# Mutating a minibinder against a bacterial SH3 domain

The target is a bacterial SH3 domain from Capnocytophaga.

Target sequence: MKRLLSIWIMVLFAVQPIFGQATAQKFKKTYKNQNESNVAWFATYVDDPDTNGTNLRETPGGKVGKVIHPSLEESRVFTVSLLESWEGWFRIGQEIEILDEDTLVLGKSLWIHGSLLKASTTNYDGGVLSFYQKPDRKSKVVFTVNTEVSVSFVAIEQGWAKVKYVSPTQKVYVGWIPIEQLCGNFVTNCS

Starting binder sequence: QSAEIRREARIKLKILLRQFLRAVRSGDLTAEALRYYLAAFDRVIRSVRRQMEEDRRRRRRRR

Co-folded model of the target and the binder:
């Protein structure tokens, strides 16, 4: 039941064409193209349980620009650079690193939903890490973790990531954490 | 929950082993590289142990 609920949430959000069309329309109306920097704040790995491939889209919820085939199970680890976020979607760098393979060059900036992007926390030795209501250390702590955990992405801002953590009891927590407390390298620690 | 923790660890260890064996076959296993792989294996194992212990502790509190 816990795995099925998580799968249903991802399927409803990531693959429904009706929701994608509405997202693309909202993006056209509200997105302001004020920062076209190709400088990444953070690199992270793709974890998409859908074996049919992962869509990289020209806009949030829009036309597919490229299909990639990550599979942690088959040791095909794709690492993407995060340039900016918009309502849960992430614009990624034009180069995708593939473990033990040549870099994949996209030639353009594409978008992926943050539910497919994962990182782990850097408290490898059991330290407590805090997650905040705002991207500000003076804001309220909304939850903590006392072991290394895996999180998915909701938003990024300068030096901060808003992330989603699903606990062992299937409770969903969302909060801001400094990016230096995250590691986007699936295989090894960020030391 | 436990199954997910073990799945990720298994995948990480498989990748690390493959990379290690590649370094051995290519003659690129320096002392620094060896320290890197040993530390990486150890960190994955310790992280799994810690996560599994915390999961067991939570289960006992719920009973």

All structures here, and all verdicts on whether a mutation helps, harms or preserves binding, come from computation rather than experiment.

## 1. Binder positions 8 and 22

Problem: The starting design is the first parent. What happens when its helix 1 receives Glu8 to Ala and Arg22 to Phe?

Solution: The variant is predicted to be severely damaging and is dropped. In the parent, Glu8 lies near the like-charged target Asp47, and Arg22 forms a salt bridge with target Asp100. A nonpolar ring may suit that acidic spot poorly, but the variant has no reliable pose from which to assign blame.

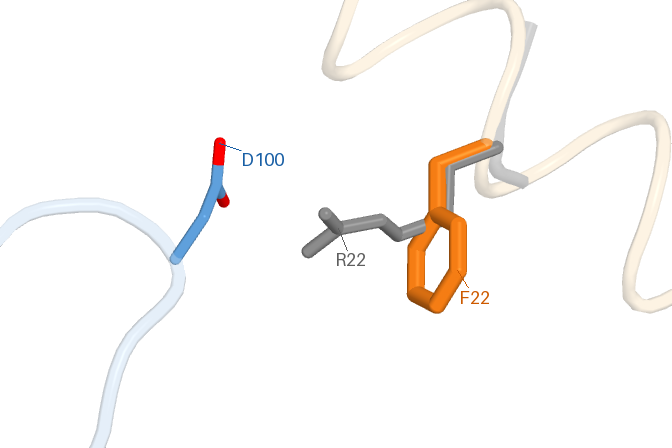
Arg22 to Phe near target Asp100, with the variant laid onto the parent's pose (old side chain gray, new one orange, target residues blue). Throughout, dashed lines are the polar contacts of just the one model drawn; the description keeps to bonds found in a majority of the models.

## 2. Binder positions 40 and 58

Problem: What follows from Ala40 to Gln and Arg58 to Gln, both in helix 2?

Solution: The pair is predicted to be advantageous and becomes the parent. Gln40 just reaches target Thr188 and Asn189, whereas alanine had no stable contact. Gln58 packs against target Pro168, which arginine only grazed. Together these gains may outweigh the lost salt bridge between binder Lys12 and target Glu148.

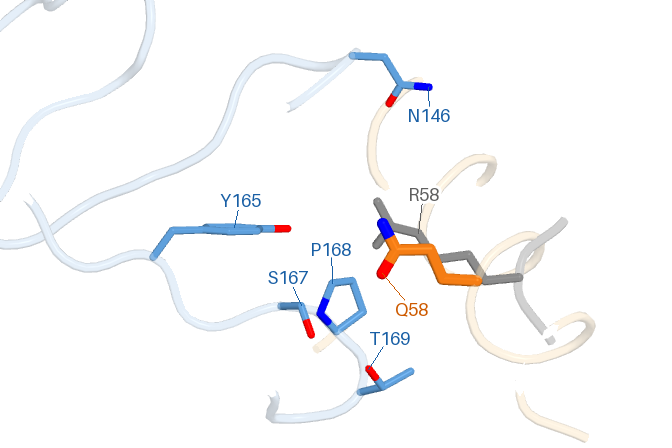
Arg58 to Gln, with target Asn146, Tyr165, Pro168 and Thr169.

## 3. Binder positions 1 and 62

Problem: How do Gln1 to His, in the opening loop, and Arg62 to Ala, late in helix 2, affect the design?

Solution: They are predicted to be tolerated, and the parent stays. His1 rests on target Pro168, which glutamine only brushed, while position 62 skims target Thr169 with either side chain. Binder Arg46 gains a salt bridge to target Asp125, without net benefit.

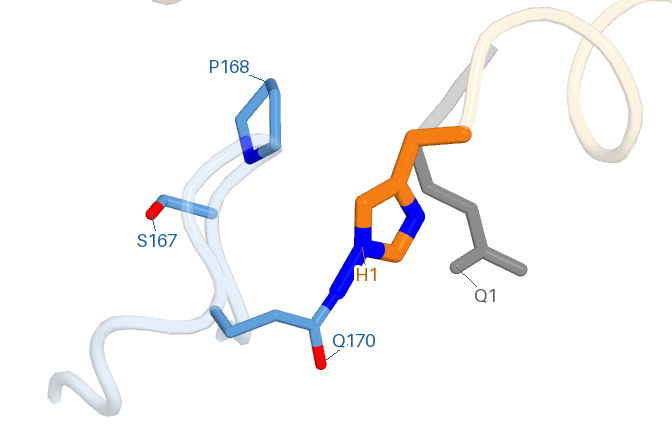
Gln1 to His, with target Ser167, Pro168 and Gln170.

## 4. Binder positions 14 and 22

Problem: How does helix 1 respond to Lys14 to Ser and Arg22 to Lys?

Solution: This variant is predicted to be damaging and is discarded. Lys14 donated a hydrogen bond to the backbone of target Glu73, which serine is probably too short to reach. Lys22 keeps arginine's charge but loses its packing and salt bridge with target Asp100. Either loss could be responsible.

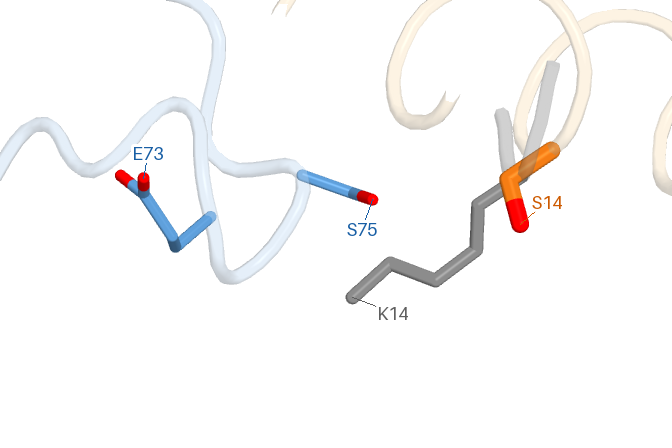
Lys14 to Ser, with target Glu73 and Ser75.

## 5. Binder positions 8 and 58

Problem: What is the effect of Glu8 to Pro in helix 1 with Gln58 to Ile in helix 2?

Solution: The prediction is neutral, so the parent is retained. Pro8 removes the charge near target Asp47 and grazes target Phe186; proline often disrupts helices, but no net cost appears. Ile58 gives up packing on target Pro168 and only brushes target Thr169. The returning salt bridge from binder Lys12 to target Glu148 may compensate.

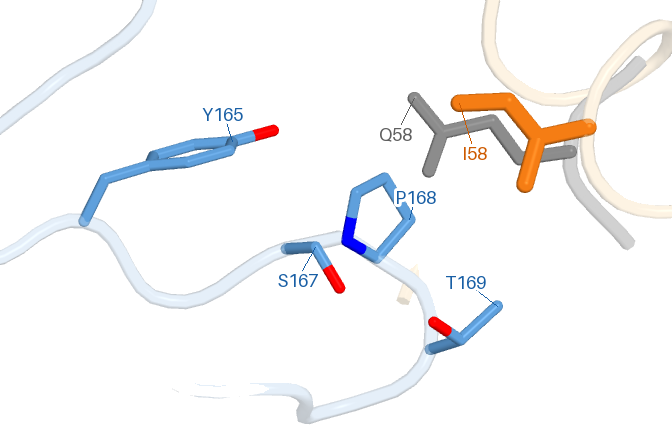
Gln58 to Ile, with target Tyr165, Ser167, Pro168 and Thr169.

## 6. Binder positions 47 and 50

Problem: Where do Ser47 to Ala and Arg50 to Met, in helix 2, leave the design?

Solution: The pair is predicted to be tolerated but is not adopted. Alanine lacks the hydroxyl that hydrogen-bonded to target Glu148. Met50 still lies against target Asp125, though no longer against target Gly126 and Thr147. Binder Arg7 gains a salt bridge with target Asp47, perhaps offsetting these losses.

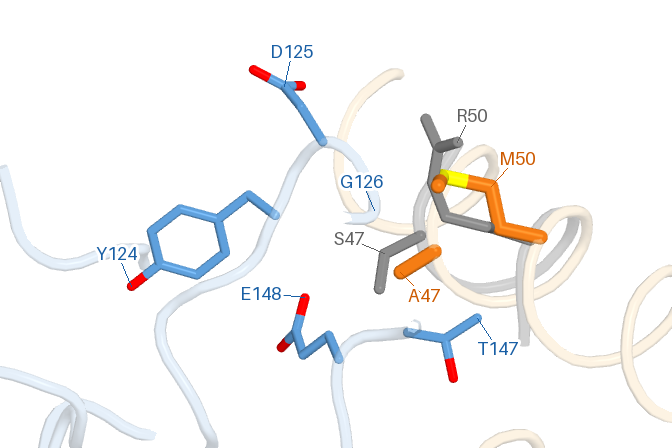
Arg50 to Met and Ser47 to Ala, with target Tyr124, Asp125, Gly126, Thr147 and Glu148.

## 7. Binder positions 14 and 43

Problem: What comes of Lys14 to Arg in helix 1 and Arg43 to Gln in helix 2?

Solution: The combination is predicted to be advantageous and is carried forward. Arg14 preserves the hydrogen bond to the target Glu73 backbone. Arg43 bonded to the target Val187 backbone and leaned on target Thr188 and Asn189; Gln43 instead hydrogen-bonds to Asn189. A shorter, neutral amide may fit this loop better, though neither mutation is tested alone.

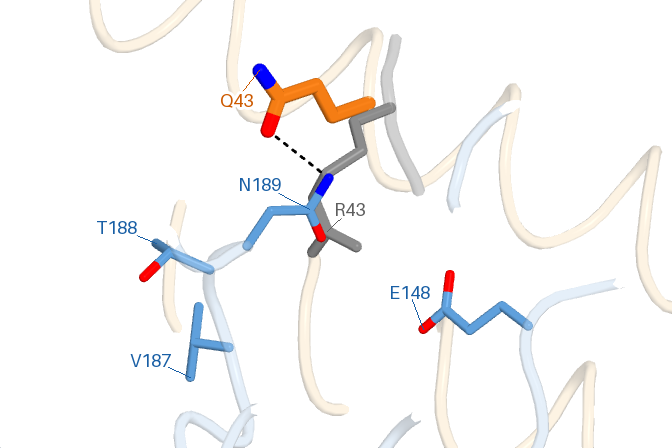
Arg43 to Gln, with target Glu148, Val187, Thr188 and Asn189.

## 8. Binder positions 8 and 51

Problem: How does the binder fare with Glu8 to His in helix 1 and Gln51 to His in helix 2?

Solution: The mutations are predicted to be damaging, and the parent stands. Locally they look favorable: His8 keeps its packing on target Phe186 without repelling target Asp47, and His51 bonds to the backbone of target Glu148, which glutamine merely grazed. However, binder Asp55 and Gln58 lose their packing on target Pro168, as does binder Arg62 on target Thr169. The cost may lie in this loosening of helix 2.

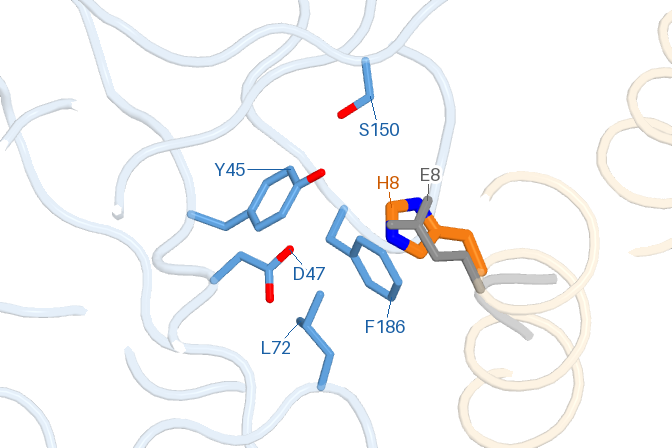
Glu8 to His, with target Tyr45, Asp47, Leu72 and Phe186.

## 9. Binder positions 18 and 19

Problem: What do the adjacent helix 1 mutations Arg18 to Ala and Gln19 to Lys do?

Solution: They are predicted to be tolerated, leaving the parent in place. Target Asp100 loses both its salt bridge with Arg18 and its hydrogen bond with Gln19, and Lys19 settles against target Val187. Binder Gln40 gains a bond to the target Asn189 backbone, which may balance the exchange.

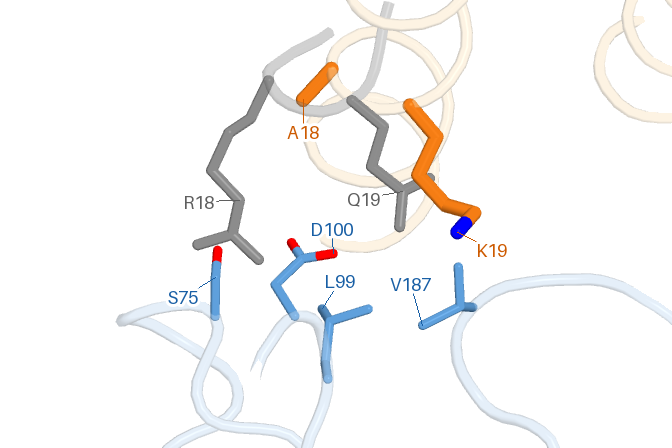
Gln19 to Lys and Arg18 to Ala, with target Ser75, Leu99, Asp100 and Val187.

## 10. Binder positions 38 and 62

Problem: What results from Leu38 to Asp and Arg62 to Ala in helix 2?

Solution: No appreciable change is predicted, and the parent remains. Position 38 has no lasting target contact either way. Arg62 packed against target Thr169 and Lys171, placing like charges together. Alanine sheds both the packing and the repulsion, effects that plausibly cancel.

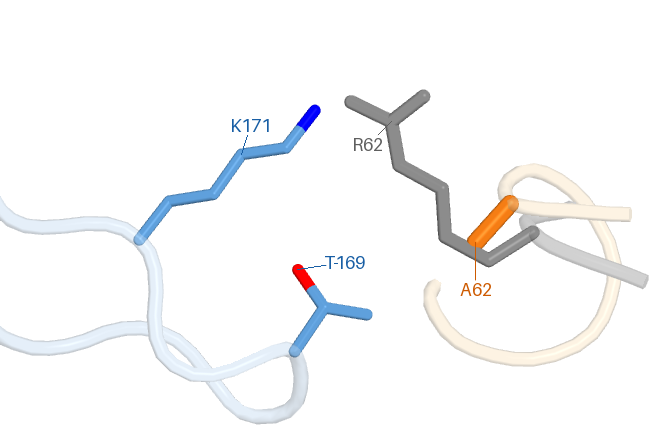
Arg62 to Ala, with target Thr169 and Lys171.

## 11. Binder positions 7 and 62

Problem: What happens with Arg7 to Gln in helix 1 and Arg62 to Tyr in helix 2?

Solution: This pair is predicted to be strongly damaging and is rejected. The salt bridge from Arg7 to target Glu73 becomes a hydrogen bond from uncharged glutamine. Tyr62 keeps contact with target Thr169 but leaves target Lys171. Since Arg62 was replaceable by alanine, the lost charge at 7 is a reasonable suspect, though the bulky tyrosine could also contribute.

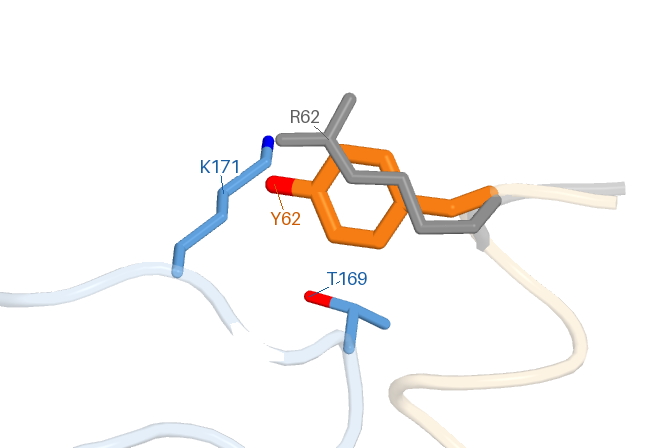
Arg62 to Tyr, with target Thr169 and Lys171.

## 12. Binder positions 14 and 62

Problem: How does Arg14 to Glu in helix 1 combine with Arg62 to Ala in helix 2?

Solution: The result is predicted to be damaging, so the parent is kept. Glutamate cannot donate arginine's hydrogen bond to the target Glu73 backbone, and it brings negative charge toward an acidic loop. Ala62 again only skims target Thr169, a change tolerated in variant 10, so Glu14 is the likelier cause.

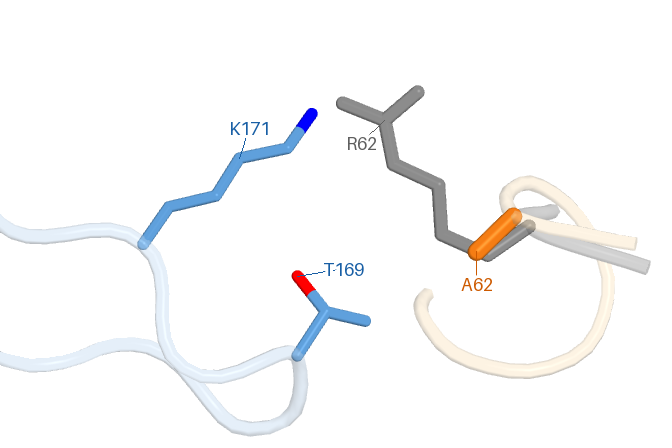
Arg62 to Ala, shown beside target Thr169 and Lys171.

## 13. Binder positions 44 and 62

Problem: What is the outcome of Val44 to Asn with Arg62 to Ala, both in helix 2?

Solution: The variant is predicted to be advantageous and becomes the parent. Val44 grazed target Val187, whereas Asn44 brushes target Asn189, and Ala62 withdraws from target Lys171. Binder Gln40 now packs against Asn189 and bonds to its backbone, while binder Arg18 bonds to target Ser75. Asn44 may help indirectly by settling its neighbors, but it is never tested without Ala62.

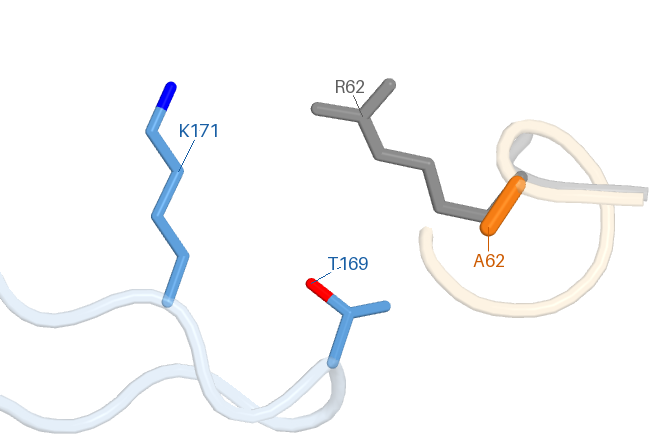
Arg62 to Ala, drawn with target Thr169 and Lys171.

## 14. Binder positions 8 and 22

Problem: How do Glu8 to Arg and Arg22 to Lys in helix 1 compare with the parent?

Solution: They are predicted to be tolerated and are not retained. Arg8 removes the repulsion with target Asp47 but only grazes target Tyr45, Ser150 and Phe186. Lys22 again loses the salt bridge to target Asp100. Unless Arg8 compensates, that bridge is dispensable, which points toward Ser14 as the problem in variant 4.

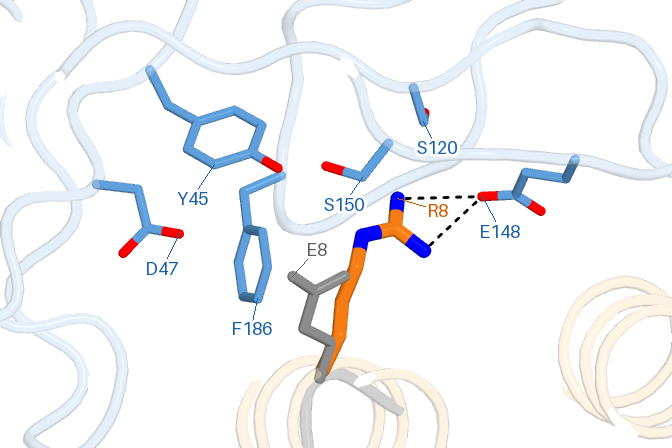
Glu8 to Arg, with target Tyr45, Asp47, Ser150 and Phe186.

## 15. Binder positions 15 and 50

Problem: What follows from Ile15 to Leu in helix 1 and Arg50 to Ala in helix 2?

Solution: A neutral effect is predicted, and the parent carries on. Leucine, similarly sized and nonpolar, covers the same patch of target Ser75, Leu99, Phe186 and Val187. Ala50 forfeits hydrogen bonds to the backbone of target Tyr124 and Asp125, suggesting that these add little.

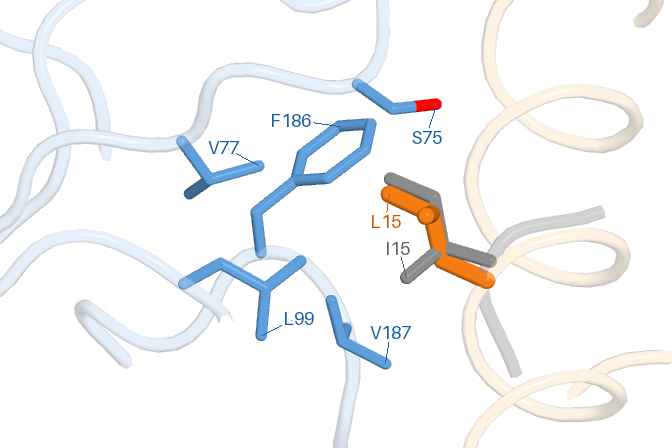
Ile15 to Leu, with target Ser75, Val77, Leu99, Phe186 and Val187.

## 16. Binder positions 16 and 47

Problem: What do Leu16 to Phe in helix 1 and Ser47 to Asp in helix 2 bring?

Solution: They are predicted to be severely damaging and are discarded. Phe16 loses leucine's light contact with target Val187 and Thr188. The binder's new Asp47 trades serine's hydrogen bond to target Glu148 for one to the target Asp125 backbone, but sits close to both acidic side chains. Since alanine was tolerated here, repulsion is a likelier explanation than the lost bond, although Phe16 may share the blame.

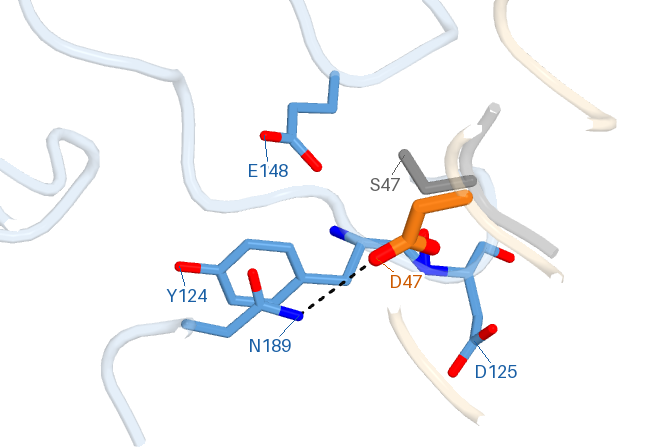
Binder Ser47 to Asp, with target Tyr124, Asp125, Glu148 and Asn189.

## What the predictions favor

The best design is variant 13, which carries Lys14 to Arg, Ala40 to Gln, Arg43 to Gln, Val44 to Asn, Arg58 to Gln and Arg62 to Ala. It is predicted to bind far better than the start, with a confidently modelled interface.

Final binder sequence: QSAEIRREARIKLRILLRQFLRAVRSGDLTAEALRYYLAQFDQNIRSVRRQMEEDRRQRRRAR

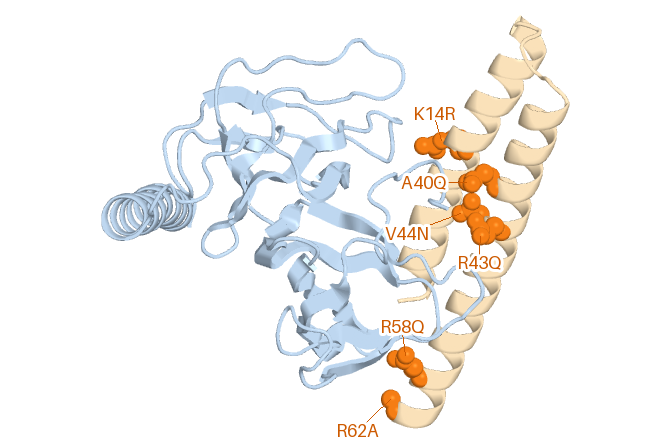
The final complex, with the target pale blue, the binder pale orange and side chains that differ from the start as orange spheres.

On helix 1, the predictions favor nonpolar side chains against the target patch around Phe186: binder Ile11, which is never varied, and Ile or Leu at 15. They also favor long, positive side chains facing target Glu73, namely Arg at binder position 7 and Arg or Lys at 14.

On helix 2, they favor neutral amides at binder positions 40, 43 and 44 near target Asn189, a small uncharged residue at 47 beside target Glu148, and continued packing against target Pro168. Binder positions 18, 38 and 50 appear forgiving.

The mutations to avoid are chiefly acids at binder positions 14 and 47, a short side chain at 14 and loss of charge at 7. Aromatic residues at 16, 22 and 62, and histidines at 8 and 51, also appear only in variants predicted to be damaging. Because all mutations come in pairs, these preferences remain inferences.